Methionine is the residue that gives this site its character: several of them cluster on one face of the target, offering long, flexible, greasy side chains with little charge to grip. What should a binder put against such a surface? The target is a copper-binding protein from Ramlibacter, and the binder is a minibinder of 88 residues. Nothing here has been measured; the structures and every effect on binding are computed predictions.

Target sequence: MAAAFQVQVDAHALTLPVESQGAIQVAQATPPFVNAEVTEVDESAGLVTLQHEDIPNLNMPAMVMPFEVADKKMLQGLKAGDRIRAQFDTVDGKMLLIRLERAR

Starting binder sequence: RRRRRLFRSLYSFLEYLKRNNPPPEVEVIDEMLDIVRRAEEEDDEEEVVERIFEAIDRLSGKARQMLYRLLQQIRRRLRRARRRRRRR

Here is the predicted structure of the unmutated complex.
């Protein structure tokens, strides 16, 4: 995989269409942060309802949806009206909110 | 006003599912979309939710789970609104 792609990209010279695939694969560190506003929190159920922007890694457009969080403790202190940045991922076939940060 | 916002999320999510699922599930999703679209004429939000619940078992696990959680949230909100009116 690695050696073949290196040869295909013209030995360090110029950009090629193949780079788009490699760049996406290189971003394996984390899904992108997405801006969102909290509309409802159900801490005991581990659910948060978000008015969120497009979520590129889920191919999901902006909408208002309830999401299960990876850990209920993530919701401590969170309330309706809070603005956050969130990361989403599919874990065991579930679309989860895996990380959130207050955006102030 | 709030009733319109609740079904907006449902409509948007069903459109999302339609774009991201294979043809057999798209047929089920289209039936659900028709139910939501007709809700404006029937003016019975709880009936809409229950009809979609009746069809939910025809979807696969991932699509079904997300839709189920959204429907439960809508149902809870409708029940809270009804209880507030009865209390007064």
């Amino acid at each position: 995989m690695a050696a073949a792609f290196q040869v295909q990209v013209d030995a360090h010279a110029l950009t090629l269409p193949v780079e788009s695939q490699g760049a996406i694969q290189v971003a394996q560190a984390t899904p992108p942060f997405v801006n969102a506003e909290v509309t409802e929190v159900d801490e005991s159920a581990g659910l948060v309802t978000l008015q969120h922007e497009d979520i590129p890694n889920l191919n999901m457009p902006a909408m208002v949806m309830p999401f299960e969080v990876a850990d209920k403790k993530m919701l401590q202190g969170l309330k309706a009206g809070d603005r956050i940045r969130a990361q989403f991922d599919t874990v065991d076939g579930k679309m989860l909110l895996i990380r959130l940060e207050r955006a102030r | 006003r709030r009733r319109r916002r609740l079904f907006r999320s449902l409509y948007s999510f069903l459109e999302y599912l339609k774009r991201n699922n294979p043809p057999p599930e798209v047929e089920v999703i289209d039936e659900m979309l028709d139910i939501v679209r007709r809700a404006e004429e029937e003016d019975d939000e709880e009936e809409v939710v229950e009809r979609i619940f009746e069809a939910i078992d025809r979807l696969s696990g991932k699509a079904r789970q997300m839709l189920y959680r959204l429907l439960q949230q809508i149902r809870r909100r409708l029940r809270r609104a009804r209880r507030r009116r009865r209390r007064r």

On the target, Met60 and Pro61 lie in a loop, Met63, Val64, Met65 and Pro66 follow along a strand, and Met95 sits on another strand. Two binder helices cover them in the starting model. From helix 1, Ser9 hydrogen-bonds to the backbone of target Val64, Phe13 packs against Met63 and Met65, and Tyr16 reaches Leu58 through Met63. From helix 4, Met66 and Leu70 cover Met65, while Arg69 and Arg77 form salt bridges with target Glu68 and Glu40. This design is the first incumbent.

Is S9K + Y16N + R76A a gain-of-affinity combination, with two replacements on helix 1 and one on helix 4?

Prediction: No, it reduces affinity, and by a large margin. The incumbent stays. In it, binder Tyr16 hydrogen-bonds to the backbone of target Leu58 and packs on Asn59, Met60, Pro61 and Met63; Ser9 bonds to the backbone of Val64, and Arg76 only grazes Asp42. The model finds no reliable placement for the variant, so its new contacts cannot be read. One likely factor is that asparagine is too small and polar to replace tyrosine's cover over the methionines, though the three replacements are not separated.

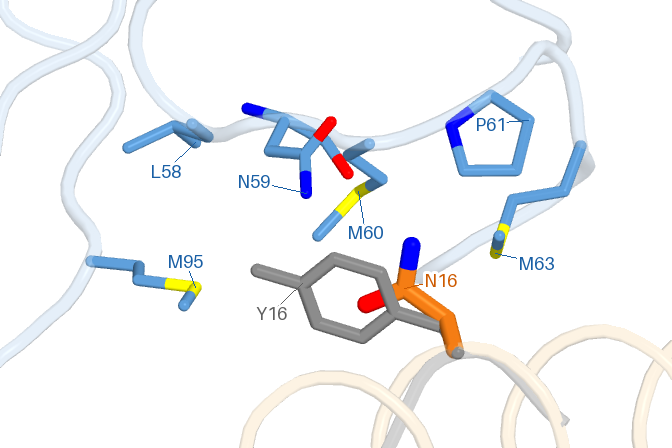
Y16N, with the old side chain in gray, the new one in orange and target residues Leu58, Asn59, Met60, Pro61, Met63 and Met95 in blue; the variant is laid onto the earlier design's pose. Only one of the repeated predictions is pictured each time, with dashes for its possible hydrogen bonds; the discussion ignores those that don't recur across predictions.

What is the expected outcome of Y16L + R69M + R77K, relative to the incumbent?

Prediction: Likely impaired, and strongly. The incumbent stays. Position 16 again faces the Met60 loop from helix 1, while binder Arg69 and Arg77, on helix 4, pair with target Glu68 and Glu40. The variant has no trustworthy pose. Methionine carries no charge, so R69M probably gives up the attraction to Glu68; how much that matters beside the other two replacements remains unknown.

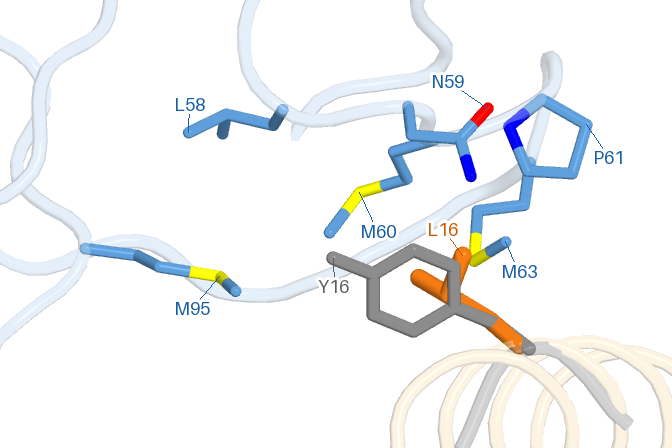
Y16L beside target residues Leu58, Asn59, Met60, Pro61, Met63 and Met95, laid onto the earlier design's pose.

Is binding impaired by S9T + Y16F, two conservative-looking replacements on helix 1?

Prediction: Yes, impaired, and severely. The incumbent stays. Threonine keeps serine's hydroxyl and phenylalanine keeps tyrosine's ring, yet the model no longer settles on a dependable complex. Phenylalanine has no hydroxyl, so it presumably cannot replace Tyr16's hydrogen bond to the backbone of target Leu58. Whether that loss or the bulkier residue at position 9 does the damage is not resolved.

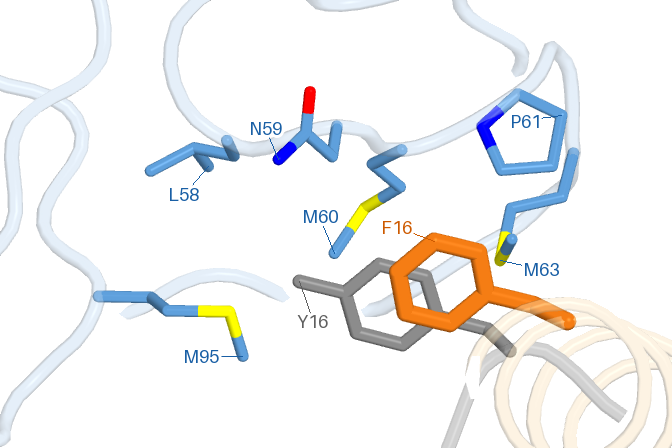
Y16F beside target residues Leu58, Asn59, Met60, Pro61, Met63 and Met95.

Stronger binder, weaker binder or no change: where does F13M + K62L belong?

Prediction: No change, or close to it. The incumbent stays. On helix 1, binder Phe13 touches target Met63 and Met65, whereas Met13 keeps only Met65. At the start of helix 4, Lys62 merely brushes Gly93, while Leu62 packs on Lys94 and Met95. Elsewhere, Ser9 loses its bond to the Val64 backbone and Leu70 loses Met65. A plausible reading is that greasy contact gained at one end offsets contact lost at the other.

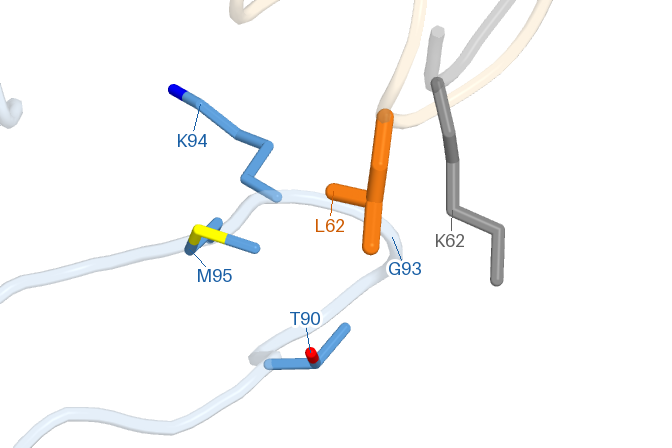
K62L beside target residues Thr90, Gly93, Lys94 and Met95.

If we swap in Q65Y alone, on helix 4, does the binder hold onto the target any differently?

Prediction: Yes, it loses hold, by a plain margin. The incumbent stays. Binder Gln65 has only a glancing contact with target Lys94, and Tyr65 gains a hydrogen bond to Glu68. Meanwhile Asn20, far away on helix 1, loses its hydrogen bond to target Asn59. These contacts do not clearly explain the drop; the lesson is that a new hydrogen bond need not bring a predicted gain.

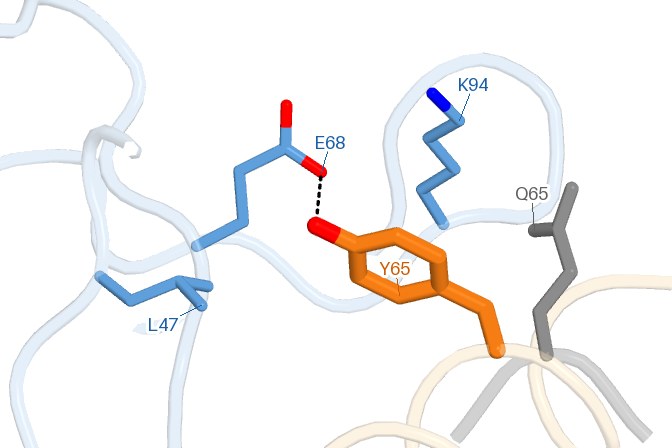
Q65Y beside target residues Leu47, Glu68 and Lys94.

Is F13W + M66Y + L70V a gain-of-affinity combination? All three positions face target Met65.

Prediction: No, it reduces affinity, by a large margin. The incumbent stays. Binder Phe13 packs on Met63 and Met65, Met66 on Met65 and Met95, and Leu70 on Met65 and Pro66. With all three changed, no confident arrangement emerges. Changing side-chain size at three neighboring contacts probably upsets their fit around Met65, but no single replacement can be blamed.

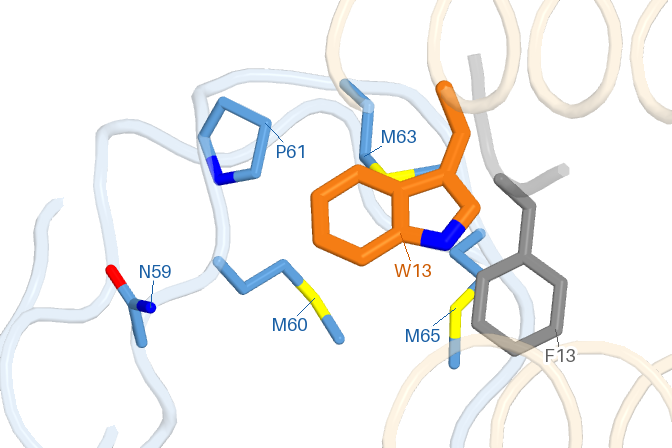
F13W beside target residues Asn59, Met60, Pro61, Met63 and Met65.

What is the expected outcome of S9F + Q73S + R76Y, relative to the incumbent?

Prediction: Likely impaired, again strongly. The incumbent stays. Binder Ser9 is a small helix 1 residue bonded to the backbone of target Val64. Gln73, on helix 4, hydrogen-bonds to Thr49 and packs on Pro66, and Arg76 scarcely meets Asp42. The variant's pose is too uncertain to interpret. Phenylalanine is much larger than serine and cannot make its hydrogen bond, which may contribute, but the three changes arrive together.

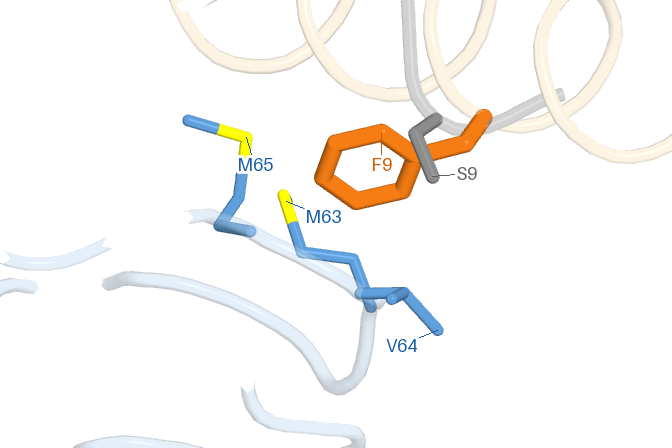
S9F beside target residues Met63, Val64 and Met65, laid onto the earlier design's pose.

Is binding impaired by Y16M + L70F + Q73M, which puts more nonpolar side chains on both helices?

Prediction: Yes, impaired, and heavily. The incumbent stays. Tyr16's contacts run from target Leu58 to Met63, Leu70 covers Met65 and Pro66, and Gln73 joins Thr49 to Pro66. The model gives no dependable pose for their replacements. Methionine is nonpolar but lacks tyrosine's ring and hydroxyl, so grease alone is perhaps a poor substitute at position 16; the combination leaves this open.

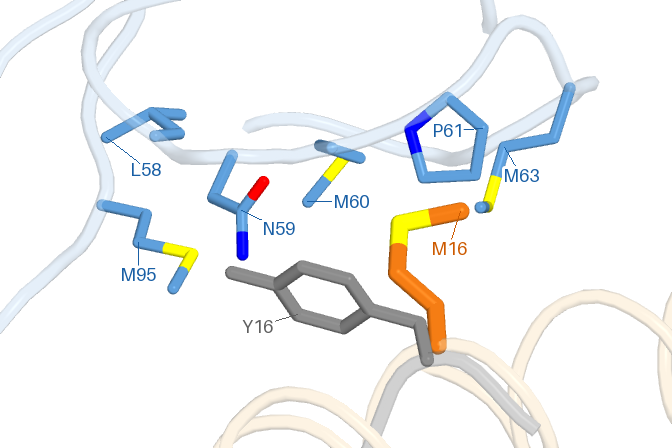
Y16M beside target residues Leu58, Asn59, Met60, Pro61, Met63 and Met95, laid onto the earlier design's pose.

Stronger, weaker or unchanged: how should we sort Y16W + R64G, one replacement on helix 1 and one on helix 4?

Prediction: Stronger binder, by a plain margin. Both replacements carry forward into a new incumbent. Binder Trp16 hydrogen-bonds to the backbone of target Leu58 and Asn59 and packs on Met60 and Met95. Ser9 now also packs on Val64, Phe13 on Met60 and Asn20 on Asn59. Position 64 has no steady target contact before or after. Tryptophan plausibly suits this spot because it joins a large aromatic surface to a hydrogen-bonding group, though R64G is not tested separately.

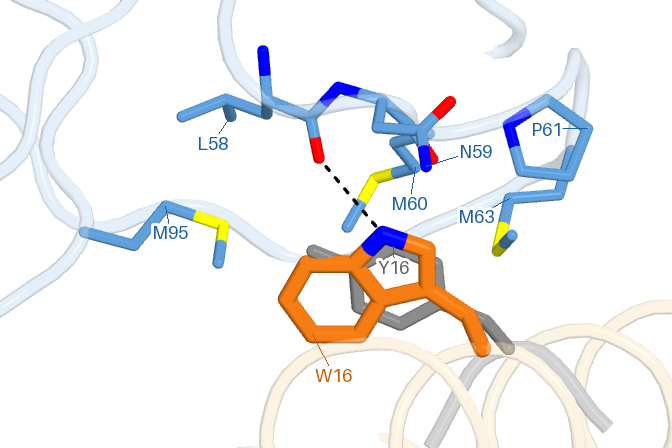
Y16W beside target residues Leu58, Asn59, Met60, Pro61, Met63 and Met95.

Now swap F13W + R69N into this incumbent. Does the binder hold on any differently?

Prediction: Yes, it loses hold, by a large margin. The incumbent stays. Its Phe13, on helix 1, packs on target Met60, Met63 and Met65; its Arg69, on helix 4, packs on Leu47 and pairs with Glu68. Neither replacement has a reliable modelled position. Asparagine is uncharged, so the salt bridge to Glu68 is presumably lost, but tryptophan's share of the harm cannot be separated.

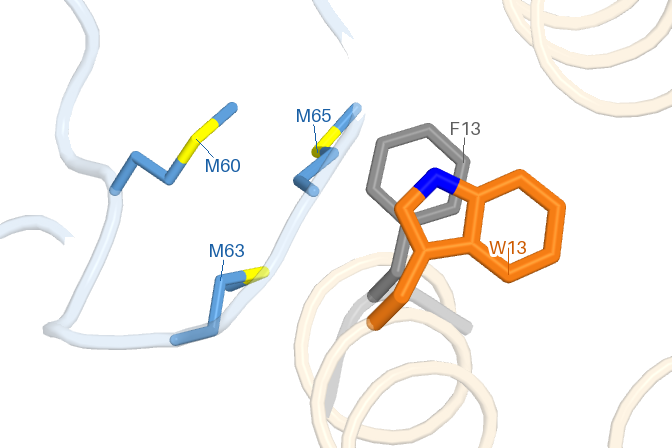
F13W beside target residues Met60, Met63 and Met65.

Is F13L + L70Y a gain-of-affinity pair? It removes a ring from helix 1 and adds one to helix 4.

Prediction: No, affinity falls sharply. The incumbent stays. Binder Phe13 touches target Met60, Met63 and Met65, and Leu70 touches Met65 and Pro66, so the two positions meet at Met65. The variant has no confident pose. Moving the aromatic bulk from one helix to the other probably disturbs that shared contact, though this remains a guess about the pair.

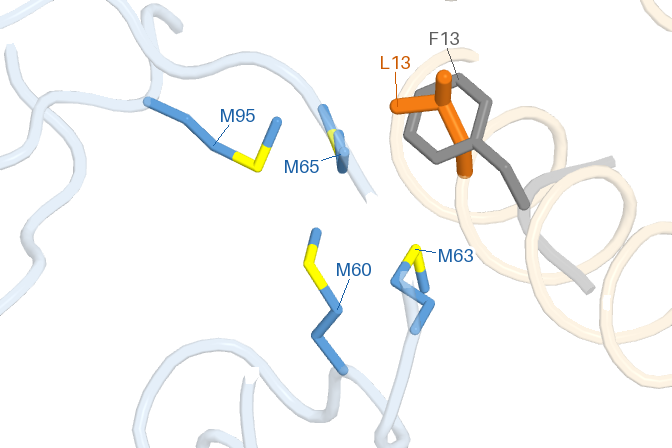
F13L beside target residues Met60, Met63, Met65 and Met95.

What is the expected outcome of S12A + F13H + Q73L, relative to the incumbent?

Prediction: Likely impaired, and by a large margin. The incumbent stays, but this time the contacts can be read. On helix 1, Ala12 packs on target Pro61 instead of Met63, and His13 keeps Met65 but loses Met60 and Met63. On helix 4, Leu73 keeps Thr49 but loses Pro66 and the hydrogen bond to Thr49. Asn20 also lets go of Asn59. Histidine is smaller and more polar than phenylalanine, which may explain the thinner methionine contact; the weight of each replacement is unknown.

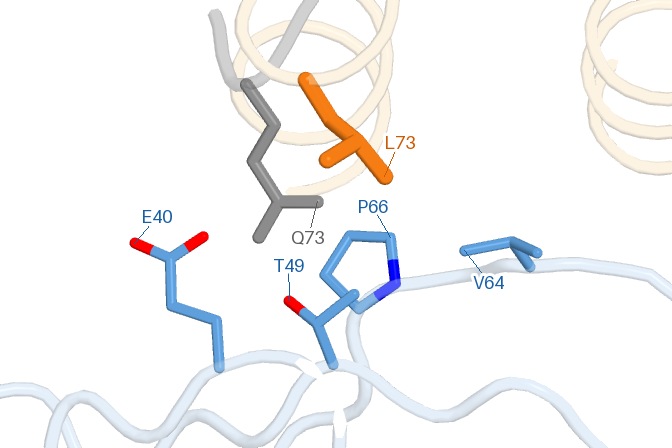
Q73L beside target residues Glu40, Thr49, Val64 and Pro66.

Is binding impaired by Q73V alone, a smaller, nonpolar residue on helix 4?

Prediction: Not at all; it is enhanced, by a plain margin. Val73 carries forward into the new incumbent. Binder Gln73 hydrogen-bonds to target Thr49 and packs on Thr49 and Pro66, whereas Val73 packs on Pro66 alone. On helix 1, Arg5 gains Gln51 and Val64, and Leu6 gains Val64, while Ser12 loses Met63 and Asn20 loses Asn59. A nonpolar side chain probably suits Pro66 well enough to outweigh the lost hydrogen bond.

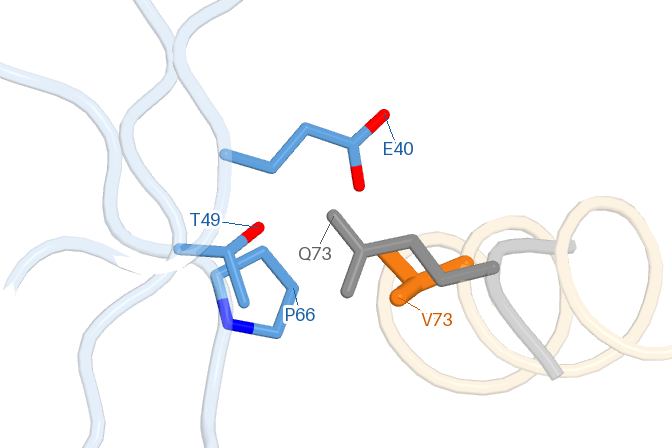
Q73V beside target residues Glu40, Thr49 and Pro66.

Stronger, weaker or unchanged: where does R5T + K62L belong?

Prediction: No change, or nearly none. The incumbent stays. On helix 1, binder Arg5 packs on target Gln51 and Val64, while the shorter Thr5 just grazes Val64. On helix 4, Lys62 packs on Gly93 and Lys94, and Leu62 shifts to Met95. Phe13 loses Met60, and Arg19 loses a hydrogen bond to the Asn59 backbone. Leucine's nonpolar contact with Met95 possibly compensates for these losses.

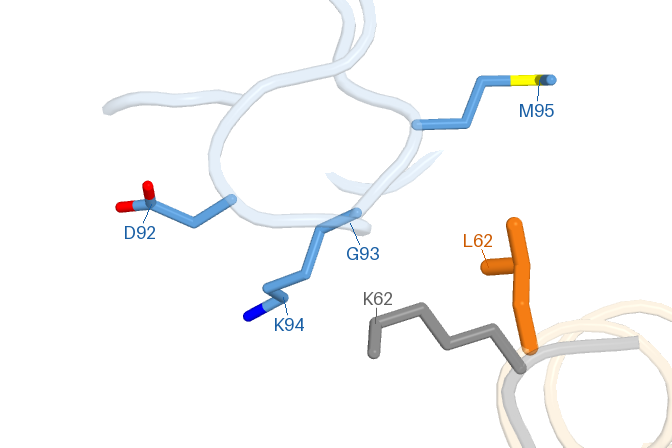
K62L beside target residues Asp92, Gly93, Lys94 and Met95.

If we swap in F13L + W16L, replacing two aromatic residues on helix 1, does the binder hold on any differently?

Prediction: Yes, it loses hold, by a large margin. The incumbent stays. Binder Phe13 packs on target Met60, Met63 and Met65; Trp16 packs on Met60 and Met95 and hydrogen-bonds to the Leu58 backbone. No trustworthy pose remains once both are leucine. Leucine has neither an aromatic ring nor a hydrogen-bonding side chain, a likely handicap here, although the pair does not show which position matters more.

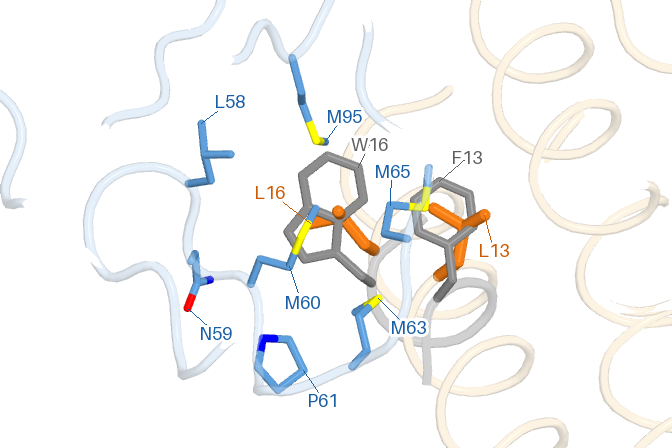
F13L and W16L beside target residues Leu58, Asn59, Met60, Pro61, Met63, Met65 and Met95.

Is R1S + R2M + V28T a gain-of-affinity combination? It alters the binder's first two residues and one on helix 2, none of which steadily touches the target.

Prediction: Yes, affinity improves, by a plain margin. All three replacements carry forward. Met2, at the start of helix 1, now packs on target Val64, while Ser1 and Thr28 still make no steady contact. Met66 gains Phe67, and Arg19 loses its hydrogen bond to the Asn59 backbone. Swapping a charged side chain for a nonpolar one at position 2 plausibly suits Val64, but the combination does not prove that this drives the gain.

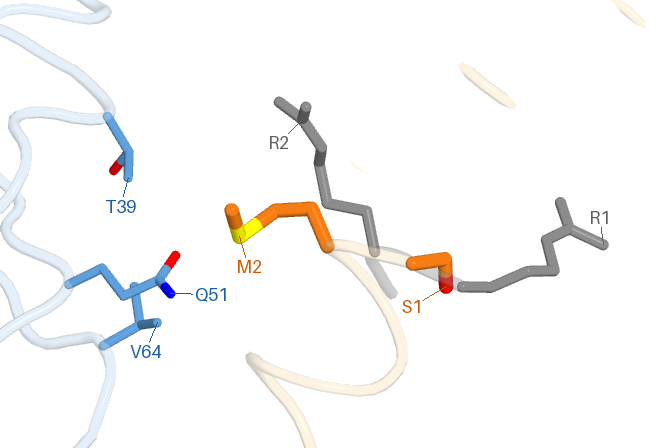
R1S and R2M beside target residues Thr39, Gln51 and Val64.

That last incumbent is the best design overall, and it is predicted to bind far better than the starting one.

Final binder sequence: SMRRRLFRSLYSFLEWLKRNNPPPEVETIDEMLDIVRRAEEEDDEEEVVERIFEAIDRLSGKAGQMLYRLLQVIRRRLRRARRRRRRR

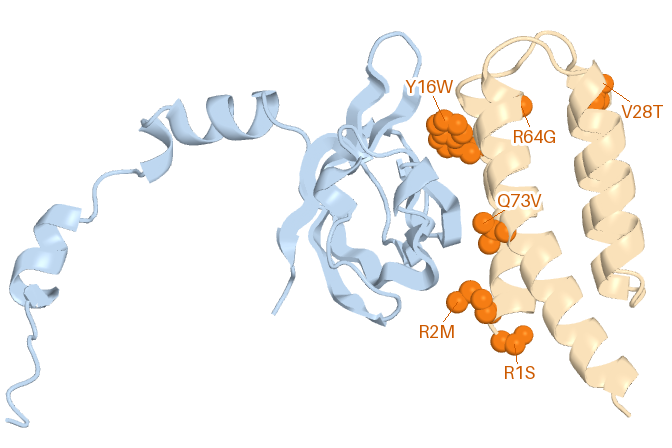
The whole final complex, with the target in pale blue, the binder in pale orange and the side chains that differ from the start as orange spheres.

So what does this target want from a binder? The predictions favor an aromatic and nonpolar surface against the methionines, framed by a few well-placed polar contacts. At position 16, tryptophan is the best residue tried: it covers Met60 and Met95 and hydrogen-bonds to the backbone of Leu58 and Asn59. Asparagine, leucine, phenylalanine and methionine there all appear in much weaker designs, always with other replacements. Position 13 favors phenylalanine; methionine appears in one neutral pair, while tryptophan, leucine and histidine appear only in strongly weakened combinations.

On helix 4, the predictions favor keeping Met66 and Leu70 over Met65, and valine at position 73 against Pro66, the clearest lesson because that replacement is tested alone. Position 9 is best left as serine, small and able to reach the Val64 backbone. Near the site's acidic residues, arginine makes sense: in the final model Arg69 pairs with Glu68 and Arg76 with Glu40. Position 2 may reward a nonpolar residue near Val64, while positions 5 and 62 look tolerant in the pair that changes both.

What is best avoided? The predictions count against tyrosine at position 65, also tested alone, and against disturbing several core contacts at once. They also caution against tallying hydrogen bonds: Q65Y gains one and weakens binding, while Q73V gives one up and strengthens it.